User: What surface does this minibinder cover on its target, a 5'-deoxynucleotidase from Bacillota?

Target: MRRYLEFIKEVEGLKSTLRTAWTATGRQESTAEHSWRLALGAAVLCCEFPELDREKVMLMCLVHDLGELYTGDVSAALRPDEGEKHRQEQLDVSRATKAISGPCAKEIMALCEEYNQGQTPEARFVKAMDKAETIIQHSQGANPPDFDYEFNLSYGMEYFQENEKLKELRTLMDEETGEAQHRSLQYG

Starting binder: MALTEEQADRFKEALREYNRRAREEYKKNPNLPDEGEFFGKILKAALKEQGFTDEEVAQLAFRAYSIIESAPGASAETIFEQYKKVVAASQ

Here is the predicted structure of the unmutated complex.
């Protein structure tokens, strides 16, 4: 049980890893909050996709950003080539799961890799939900006045083209983005 | 990486150029399949064009791209302000 305690203590860092997204009240959101709402939204929408492995989807959501724990580590950032981004993420997830080693750690690492590859139906669904959570947050949040809502109308579109339900969701999200843009222009 | 005032100006200019190019790429190819790797190359190229060394490019791109991925609509100024927070927190 000490290894489990060490793992839970290690991942506390995601509560302090701030994203470039803001709540409606103006507080900068954490990676932990993003991952929580991503998993919740995915779990609910997954009821419309009975072919997907819902448990796998939910776990993938919760762990997909574990590599963000160490983004401030300068020594880990010194790498010479373009392929090292994925390698660094793998190393960071391995570092985050070190305490629990064995089958559970391997499962978490495999889920993160599957998400990053973006090829399986579950990974592609989680990619769509991740983009949705981010875009929706920017439609709700107290964003900086120079935020580019126009770009959010294009960003991540590929993940919503795979079926009619995701296309419908994206249309509704883009309406919310447009409303947020309109409010931003009125109040500056 | 801590930046001088002159380096900060060049970094922000690279971020503005990155934002411009990224928007152009989405207009050309709205279904780009590997956003991270492809756009990481664009960011690194913009940094090199502003005179950063290969080592500086690696440090700046790693941290900046993580910020960009969570807020694609963020301005160069917002990305830079967040970059400063990340650097300060790693001290």
């Amino acid at each position: 049980m000490r290894r489990y305690l060490e793992f839970i203590k290690e991942v506390e860092g995601l509560k302090s890893t701030l994203r470039t997204a803001w709540t409606a009240t103006g507080r900068q959101e954490s990676t932990a909050e993003h991952s929580w709402r991503l998993a919740l939204g995915a779990a609910v929408l997954c009821c419309e996709f009975p072919e997907l492995d819902r448990e796998k989807v939910m776990l993938m959501c919760l762990v997909h950003d574990l590599g963000e724990l160490y983004t401030g580590d300068v020594s880990a950032a010194l790498r010479p080539d373009e392929g090292e981004k994925h390698r660094q993420e793998q190393l960071d997830v391995s570092r985050a799961t070190k305490a629990i080693s064995g089958p559970c750690a391997k499962e978490i690492m495999a889920l993160c890799e599957e998400y990053n590859q973006g090829q399986t139906p579950e990974a592609r669904f989680v990619k769509a939900m991740d983009k949705a959570e981010t875009i929706i947050q920017h439609s709700q949040g107290a964003n900086p006045p120079d935020f580019d809502y126009e770009f959010n109308l294009s960003y991540g579109m590929e993940y919503f083209q795979e079926n009619e339900k995701l296309k419908e969701l994206r249309t509704l999200m883009d309406e919310e983005t447009g409303e947020a843009q309109h409010r931003s222009l009125q109040y500056g | 990486m801590a930046l001088t005032e002159e380096q900060a100006d060049r970094f922000k200019e690279a971020l503005r150029e990155y934002n411009r190019r990224a928007r152009e790429e989405y207009k050309k190819n709205p279904n780009l399949p590997d956003e991270g790797e492809f756009f990481g190359k664009i960011l690194k190229a913009a940094l090199k064009e502003q005179g950063f060394t290969d080592e500086e490019v690696a440090q700046l791109a790693f941290r900046a791209y993580s910020i960009i991925e969570s807020a694609p609509g963020a301005s160069a100024e917002t990305i830079f302000e967040q970059y400063k927070k990340v650097v300060a927190a790693s001290q």

Model: It spans the target's loops around Thr20, Gly72 and Asp148, plus helical surface near Lys85 and Phe151. All structures and outcomes here are computed, and none is measured. Each variant is built on and compared with the incumbent, the best design so far.

User: What does I67L/A74K do? Ile67 in binder helix 3 grazes target Thr20, and loop residue Ala74 grazes target Thr20 and Phe147.

Model: Computed binding goes down sharply, and no reliable pose emerges. Lysine may be too long for alanine's space, though the leucine could also be responsible.

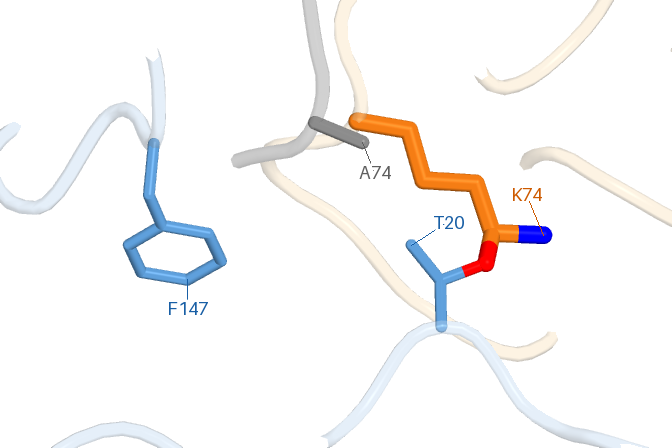
A74K near target Thr20 and Phe147, with the old side chain gray, the new one orange and target residues blue. Dashes in these pictures mark polar contacts in a single prediction; the text follows the consensus of the predictions, so the two can differ.

User: And Q59M/A71H? Both sit in helix 3, Gln59 against target Leu78 and Ala71 against target Thr20.

Model: This ranks far worse, with the binder's placement uncertain. A histidine ring might crowd the Thr20 loop, but its effect is not isolated.

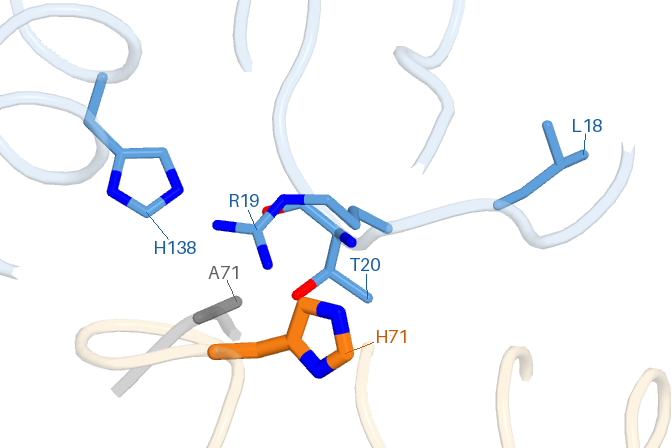
A71H with target Leu18, Arg19, Thr20 and His138.

User: A22T/R23F changes helix 1. Ala22 brushes target Phe151, while Arg23 lies against Phe151 and forms a salt bridge with target Asp148.

Model: The pair is predicted to be harmful and gives no dependable complex. Phenylalanine cannot keep the salt bridge, a plausible cost.

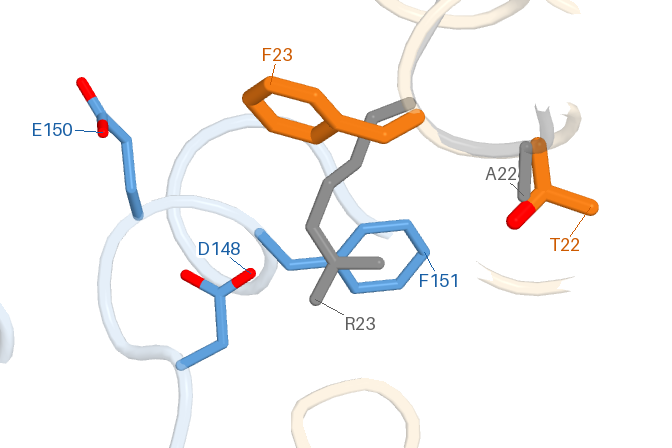
R23F and A22T near target Asp148, Glu150 and Phe151.

User: What about E35D/K41H/A71L? Loop residue Glu35 skims target Tyr159, Lys41 in helix 2 rests on target Glu82, and Ala71 meets target Thr20.

Model: It is computed to be highly unfavorable, leaving the pose unresolved. Another enlargement of Ala71 suggests limited room there, although the other edits cloud that inference.

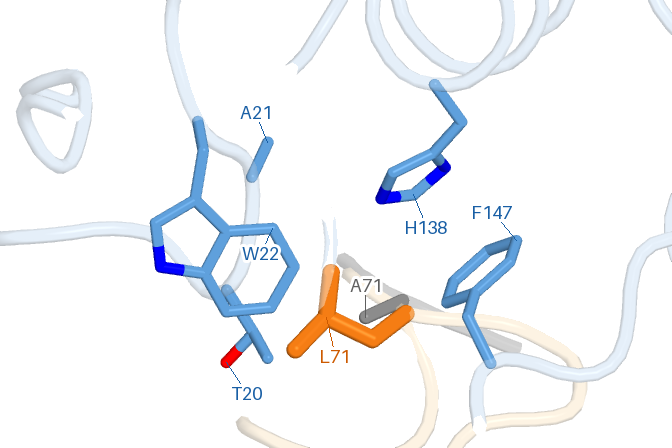
A71L, overlaid on the incumbent's pose, near target Thr20, Trp22 and His138.

User: In N31P/S90M, loop residue Asn31 lightly touches target Met157, Glu158 and Gln161. Ser90 in helix 4 hydrogen-bonds to the target's Gly72 backbone.

Model: These edits are predicted to be harmless but bring no gain, so the incumbent stays. Pro31 only brushes target Glu158. Met90 lies against target Gly72 and Val74, perhaps replacing the lost hydrogen bond with nonpolar contact.

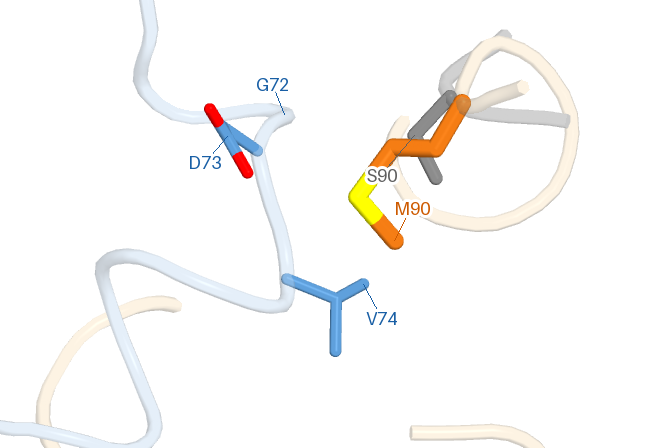
S90M beside target Gly72, Asp73 and Val74.

User: How does A74G/T78N fare? Ala74 grazes target Thr20 and Phe147, and Thr78 in helix 4 leans on target Trp22.

Model: It ranks worse, without a trustworthy pose. Asparagine lacks threonine's methyl group for packing against tryptophan, and glycine may loosen the loop; either could matter.

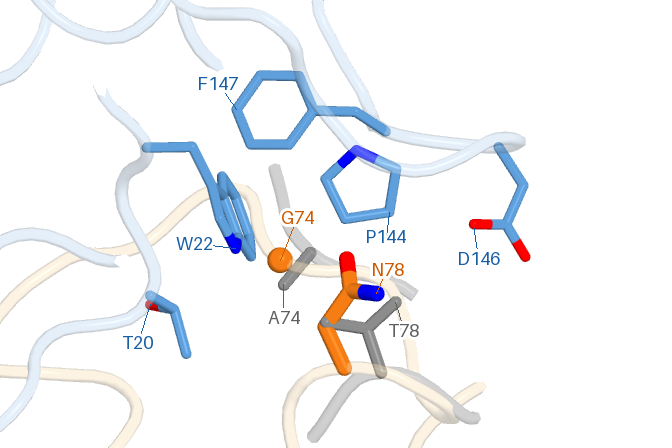
T78N and A74G near target Thr20, Trp22 and Phe147.

User: Consider S70A/P72Q/K85A. Ser70 in helix 3 touches target Arg19 and hydrogen-bonds to the Thr20 backbone. Loop residue Pro72 meets target Phe151 and Tyr155, and binder Lys85 in helix 4 hydrogen-bonds to target Gln28.

Model: This is expected to be a weaker binder, and its docking is uncertain. The alanines remove hydrogen-bonding groups and glutamine replaces a ring, so several causes are possible.

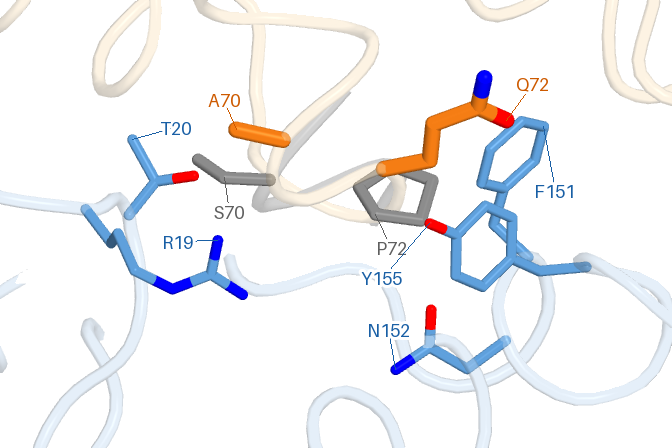
P72Q and S70A near target Arg19, Thr20, Phe151 and Tyr155.

User: And I67Q/S75V? Ile67 grazes target Thr20, and loop residue Ser75 hydrogen-bonds to target Asp146.

Model: Computed binding goes down, with no convincing pose. Valine has no hydroxyl to offer the aspartate, though glutamine might also disturb the binder's own packing.

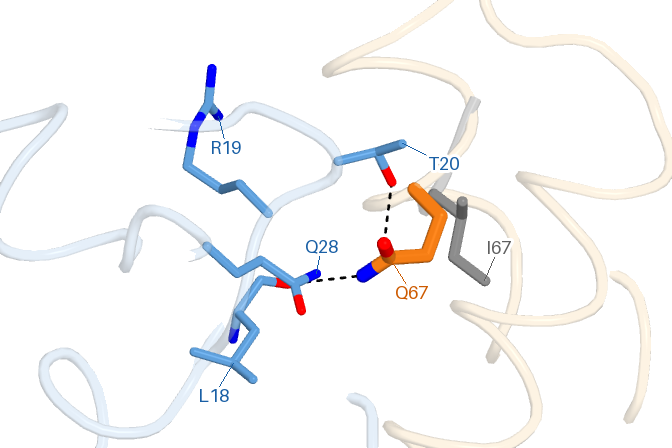
I67Q near target Leu18, Arg19, Thr20 and Gln28.

User: N31W/R63M alters the lightly engaged Asn31, along with Arg63 in helix 3, which touches target Val74 and hydrogen-bonds to the Gly72 backbone.

Model: It ranks about level and is not kept. Trp31 settles against target Met157 and Gln161, while Met63 retains only the Val74 contact. The hydrogen bond may be dispensable, or the tryptophan may offset its loss.

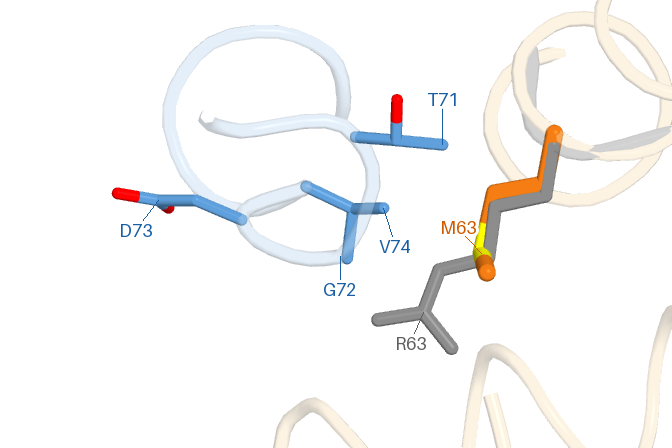
R63M beside target Thr71, Gly72, Asp73 and Val74.

User: What about L32I/P72Y? Loop residue Leu32 skims target Glu158, and Pro72 rests on target Phe151 and Tyr155.

Model: The pair is computed to be favorable and becomes the incumbent. Tyr72 reaches target Lys131, Thr134, Ile135, His138, Asn152 and Tyr155, while binder Glu35 and Phe39 also come against Tyr155. Ile32 still only skims Glu158. The large ring probably fills space proline left empty, although neither edit is tested alone.

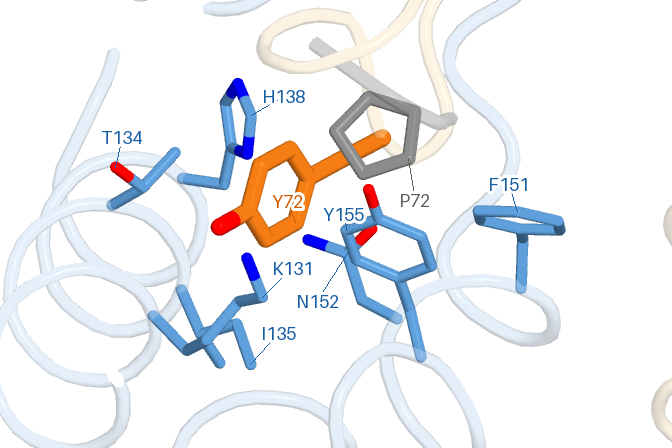
P72Y among target Lys131, Thr134, Ile135, His138, Asn152 and Tyr155.

User: S66E/S70D adds acids to helix 3. Ser66 grazes target Glu68, and Ser70 now makes a backbone hydrogen bond with target Thr20.

Model: This variant ranks worse. Glu66 touches the target only lightly, and Asp70 forms a salt bridge with target Arg19 but sits near the negative Glu68. Binder Glu35 and Phe39 lose their packing on target Tyr155, so the bridge may come at a cost elsewhere.

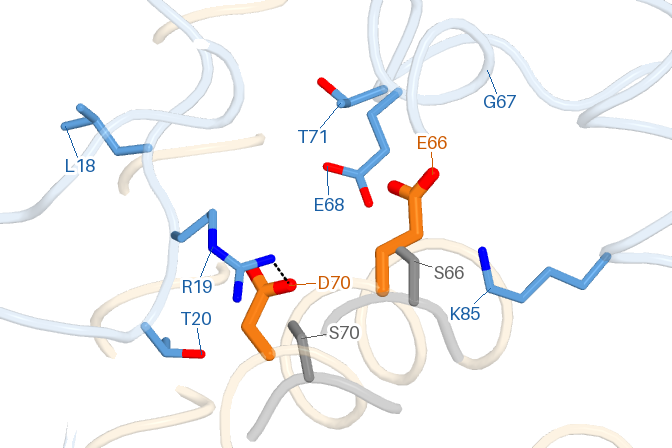
S70D and S66E near target Arg19, Thr20, Glu68 and Lys85.

User: And E35D/S70D? Ser70 has its bond to target Thr20. Glu35 now forms a salt bridge with target Lys131, lies against Tyr155 and hydrogen-bonds to the Gly156 backbone.

Model: The combination is predicted to be harmful. The shorter Asp35 has no lasting target contact, though binder Asp34 takes over Lys131. Asp70 again pairs with target Arg19. Binder Phe39 and Phe62 lose packing and binder Glu69 nears target Glu68, which may outweigh the new bridges.

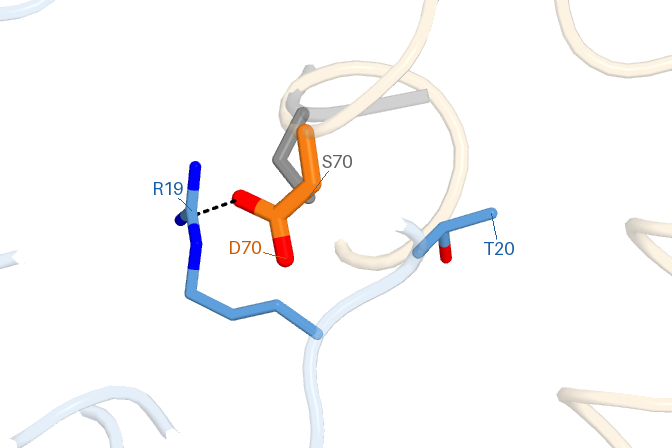
S70D beside target Arg19 and Thr20.

User: In F62Y/Y72V, Phe62 of helix 3 contacts target Val74, Pro80 and Gln88, and Tyr72 occupies the site by target Ile135 and His138.

Model: Computed binding goes down. Tyr62 keeps only Gln88, and Val72 reaches just target Phe151 and Tyr155, as proline did. That fits a need for a large ring at 72, though the loss at 62 may contribute.

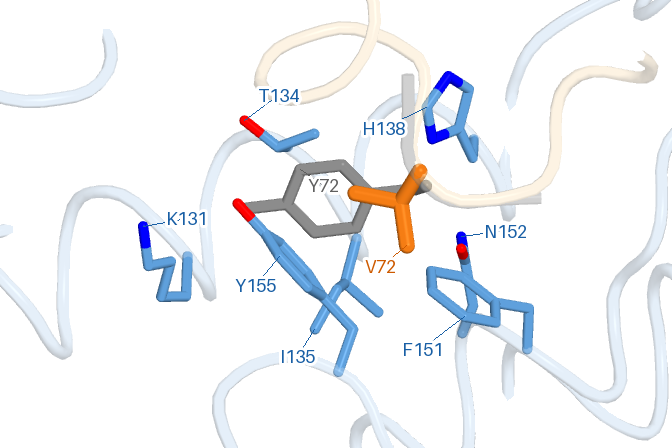
Y72V with target Lys131, Ile135, His138, Phe151 and Tyr155.

User: How about R23E/G36H? Arg23 pairs with target Asp148, while Gly36 in helix 2 has no consistent target contact.

Model: This is expected to be a much weaker binder, with no settled pose. Glutamate would repel Asp148, and histidine may not fit where glycine did.

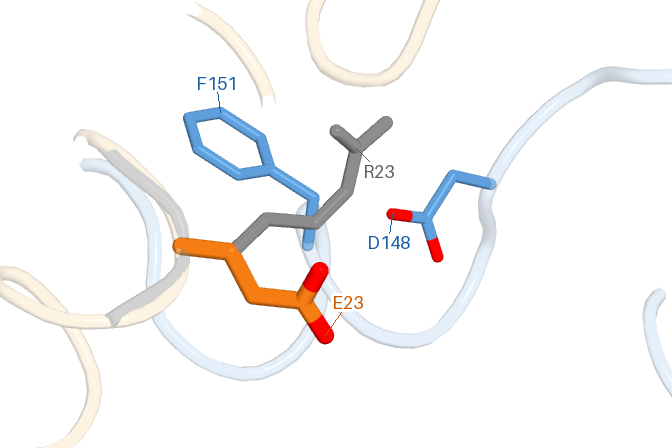
R23E, overlaid on the incumbent's pose, near target Asp148 and Phe151.

User: E35Q/E77K changes the partner of target Lys131, plus Glu77 in helix 4, which sits near the like-charged target Asp146.

Model: It ranks far worse, and the complex cannot be modelled reliably. Glutamine gives up the charge pairing with Lys131, which may matter. Lysine would seem to suit Asp146, so the contacts leave its role unexplained.

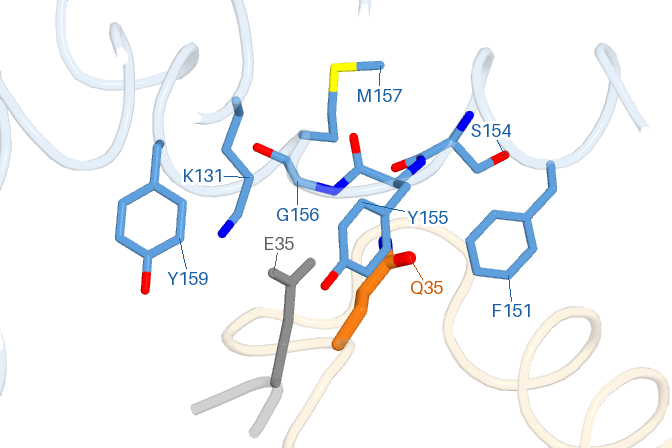
E35Q, overlaid on the incumbent's pose, near target Lys131, Tyr155 and Gly156.

User: What does E35D/S66E do? Glu35 engages target Lys131, Tyr155 and Gly156, and Ser66 grazes target Glu68.

Model: Computed binding goes up, making this the incumbent. Asp35 lets go of the target, and Glu66 merely brushes target Thr71 and Lys85. Binder Asp34, however, forms a salt bridge with target Lys131 and hydrogen bonds with Glu158 and Tyr159. That rearrangement may explain the gain, but each edit ranks worse when paired with S70D, so context matters.

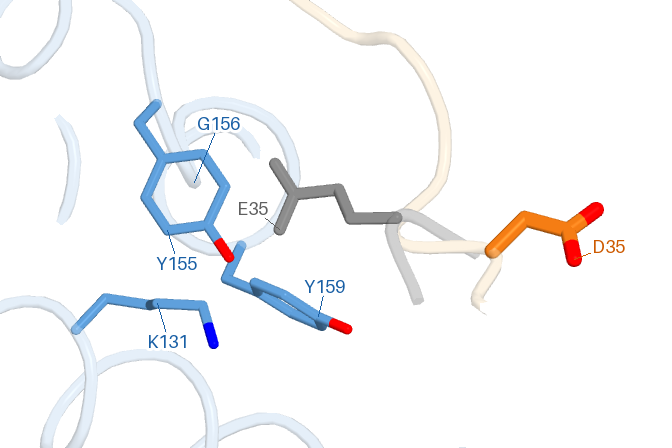
E35D near target Lys131, Tyr155, Gly156 and Tyr159.

User: And K44R/E69D/S70D? Lys44 in helix 2 skims target Asp81 and Glu82. Glu69 in helix 3 pairs with target Lys85 and makes a backbone hydrogen bond with Tyr155, as Ser70 does with target Thr20.

Model: Together they are predicted to be helpful, and all are carried forward. Arg44 forms a salt bridge with target Glu82. Asp69 loses Lys85 but keeps the Tyr155 bond. Asp70 keeps the Thr20 bond and pairs with target Arg19, despite the nearby target Asp65 and Glu68. The new bridges may contribute, but the contacts do not settle why S70D fares differently here.

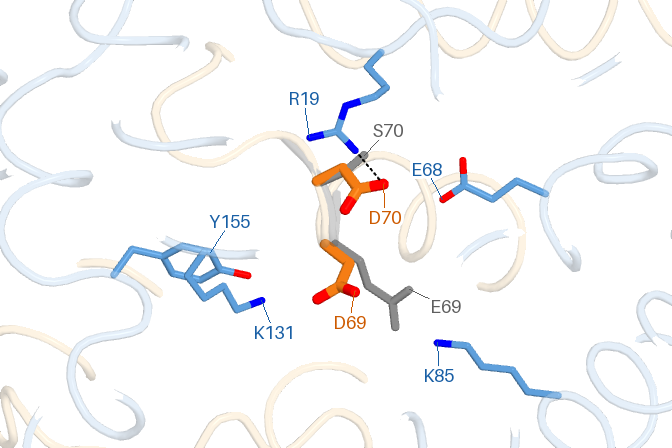
S70D and E69D near target Arg19, Glu68, Lys85 and Tyr155.

User: What about E37D/S75A? Glu37 in helix 2 lies against target Glu82, and Ser75 hydrogen-bonds to target Asp146.

Model: The pair is computed to be strongly unfavorable and yields no credible pose. As with S75V, the hydroxyl facing Asp146 disappears, a likely cost, though shortening Glu37 could also hurt.

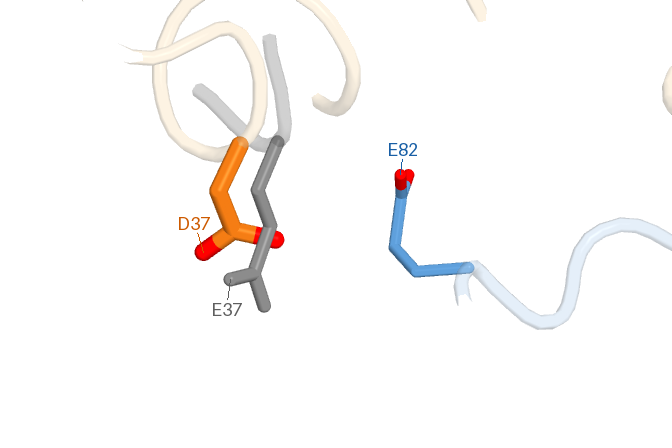
E37D, overlaid on the incumbent's pose, beside target Glu82.

User: Which design is best overall, and what does this target want?

Model: The best carries L32I/E35D/K44R/S66E/E69D/S70D/P72Y. It ranks far better than the start, and its interface is predicted with confidence.

Final binder: MALTEEQADRFKEALREYNRRAREEYKKNPNIPDDGEFFGKILRAALKEQGFTDEEVAQLAFRAYEIIDDAYGASAETIFEQYKKVVAASQ

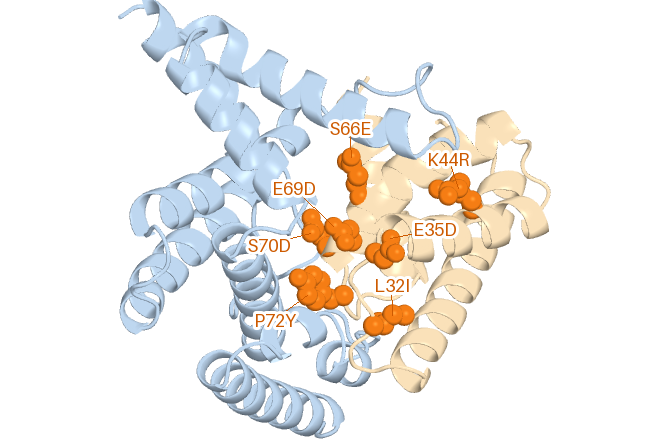
The final complex, with the target pale blue, the binder pale orange and side chains that differ from the start as orange spheres.

Model: Every variant combines edits, so preferences at single positions are inferences. The predictions favor a large aromatic, tyrosine, at binder position 72, against target Ile135, His138 and Tyr155. They also favor complementary charges: binder Arg23 with target Asp148, Arg44 with target Glu82, and an acid in the binder's 34–35 loop with target Lys131. Binder Asp70 pairs with target Arg19, but appears in a better-ranked design only alongside Asp35, Arg44, Glu66 and Asp69.

The predictions also support keeping Ser75's hydroxyl for target Asp146, Thr78 against target Trp22, and nonpolar Phe62 against target Val74. Binder positions 31, 63 and 90 look more tolerant. The changes to avoid are bulk at Ala71 or Ala74, a small residue at 72, and losing Arg23's charge or Ser75's hydroxyl.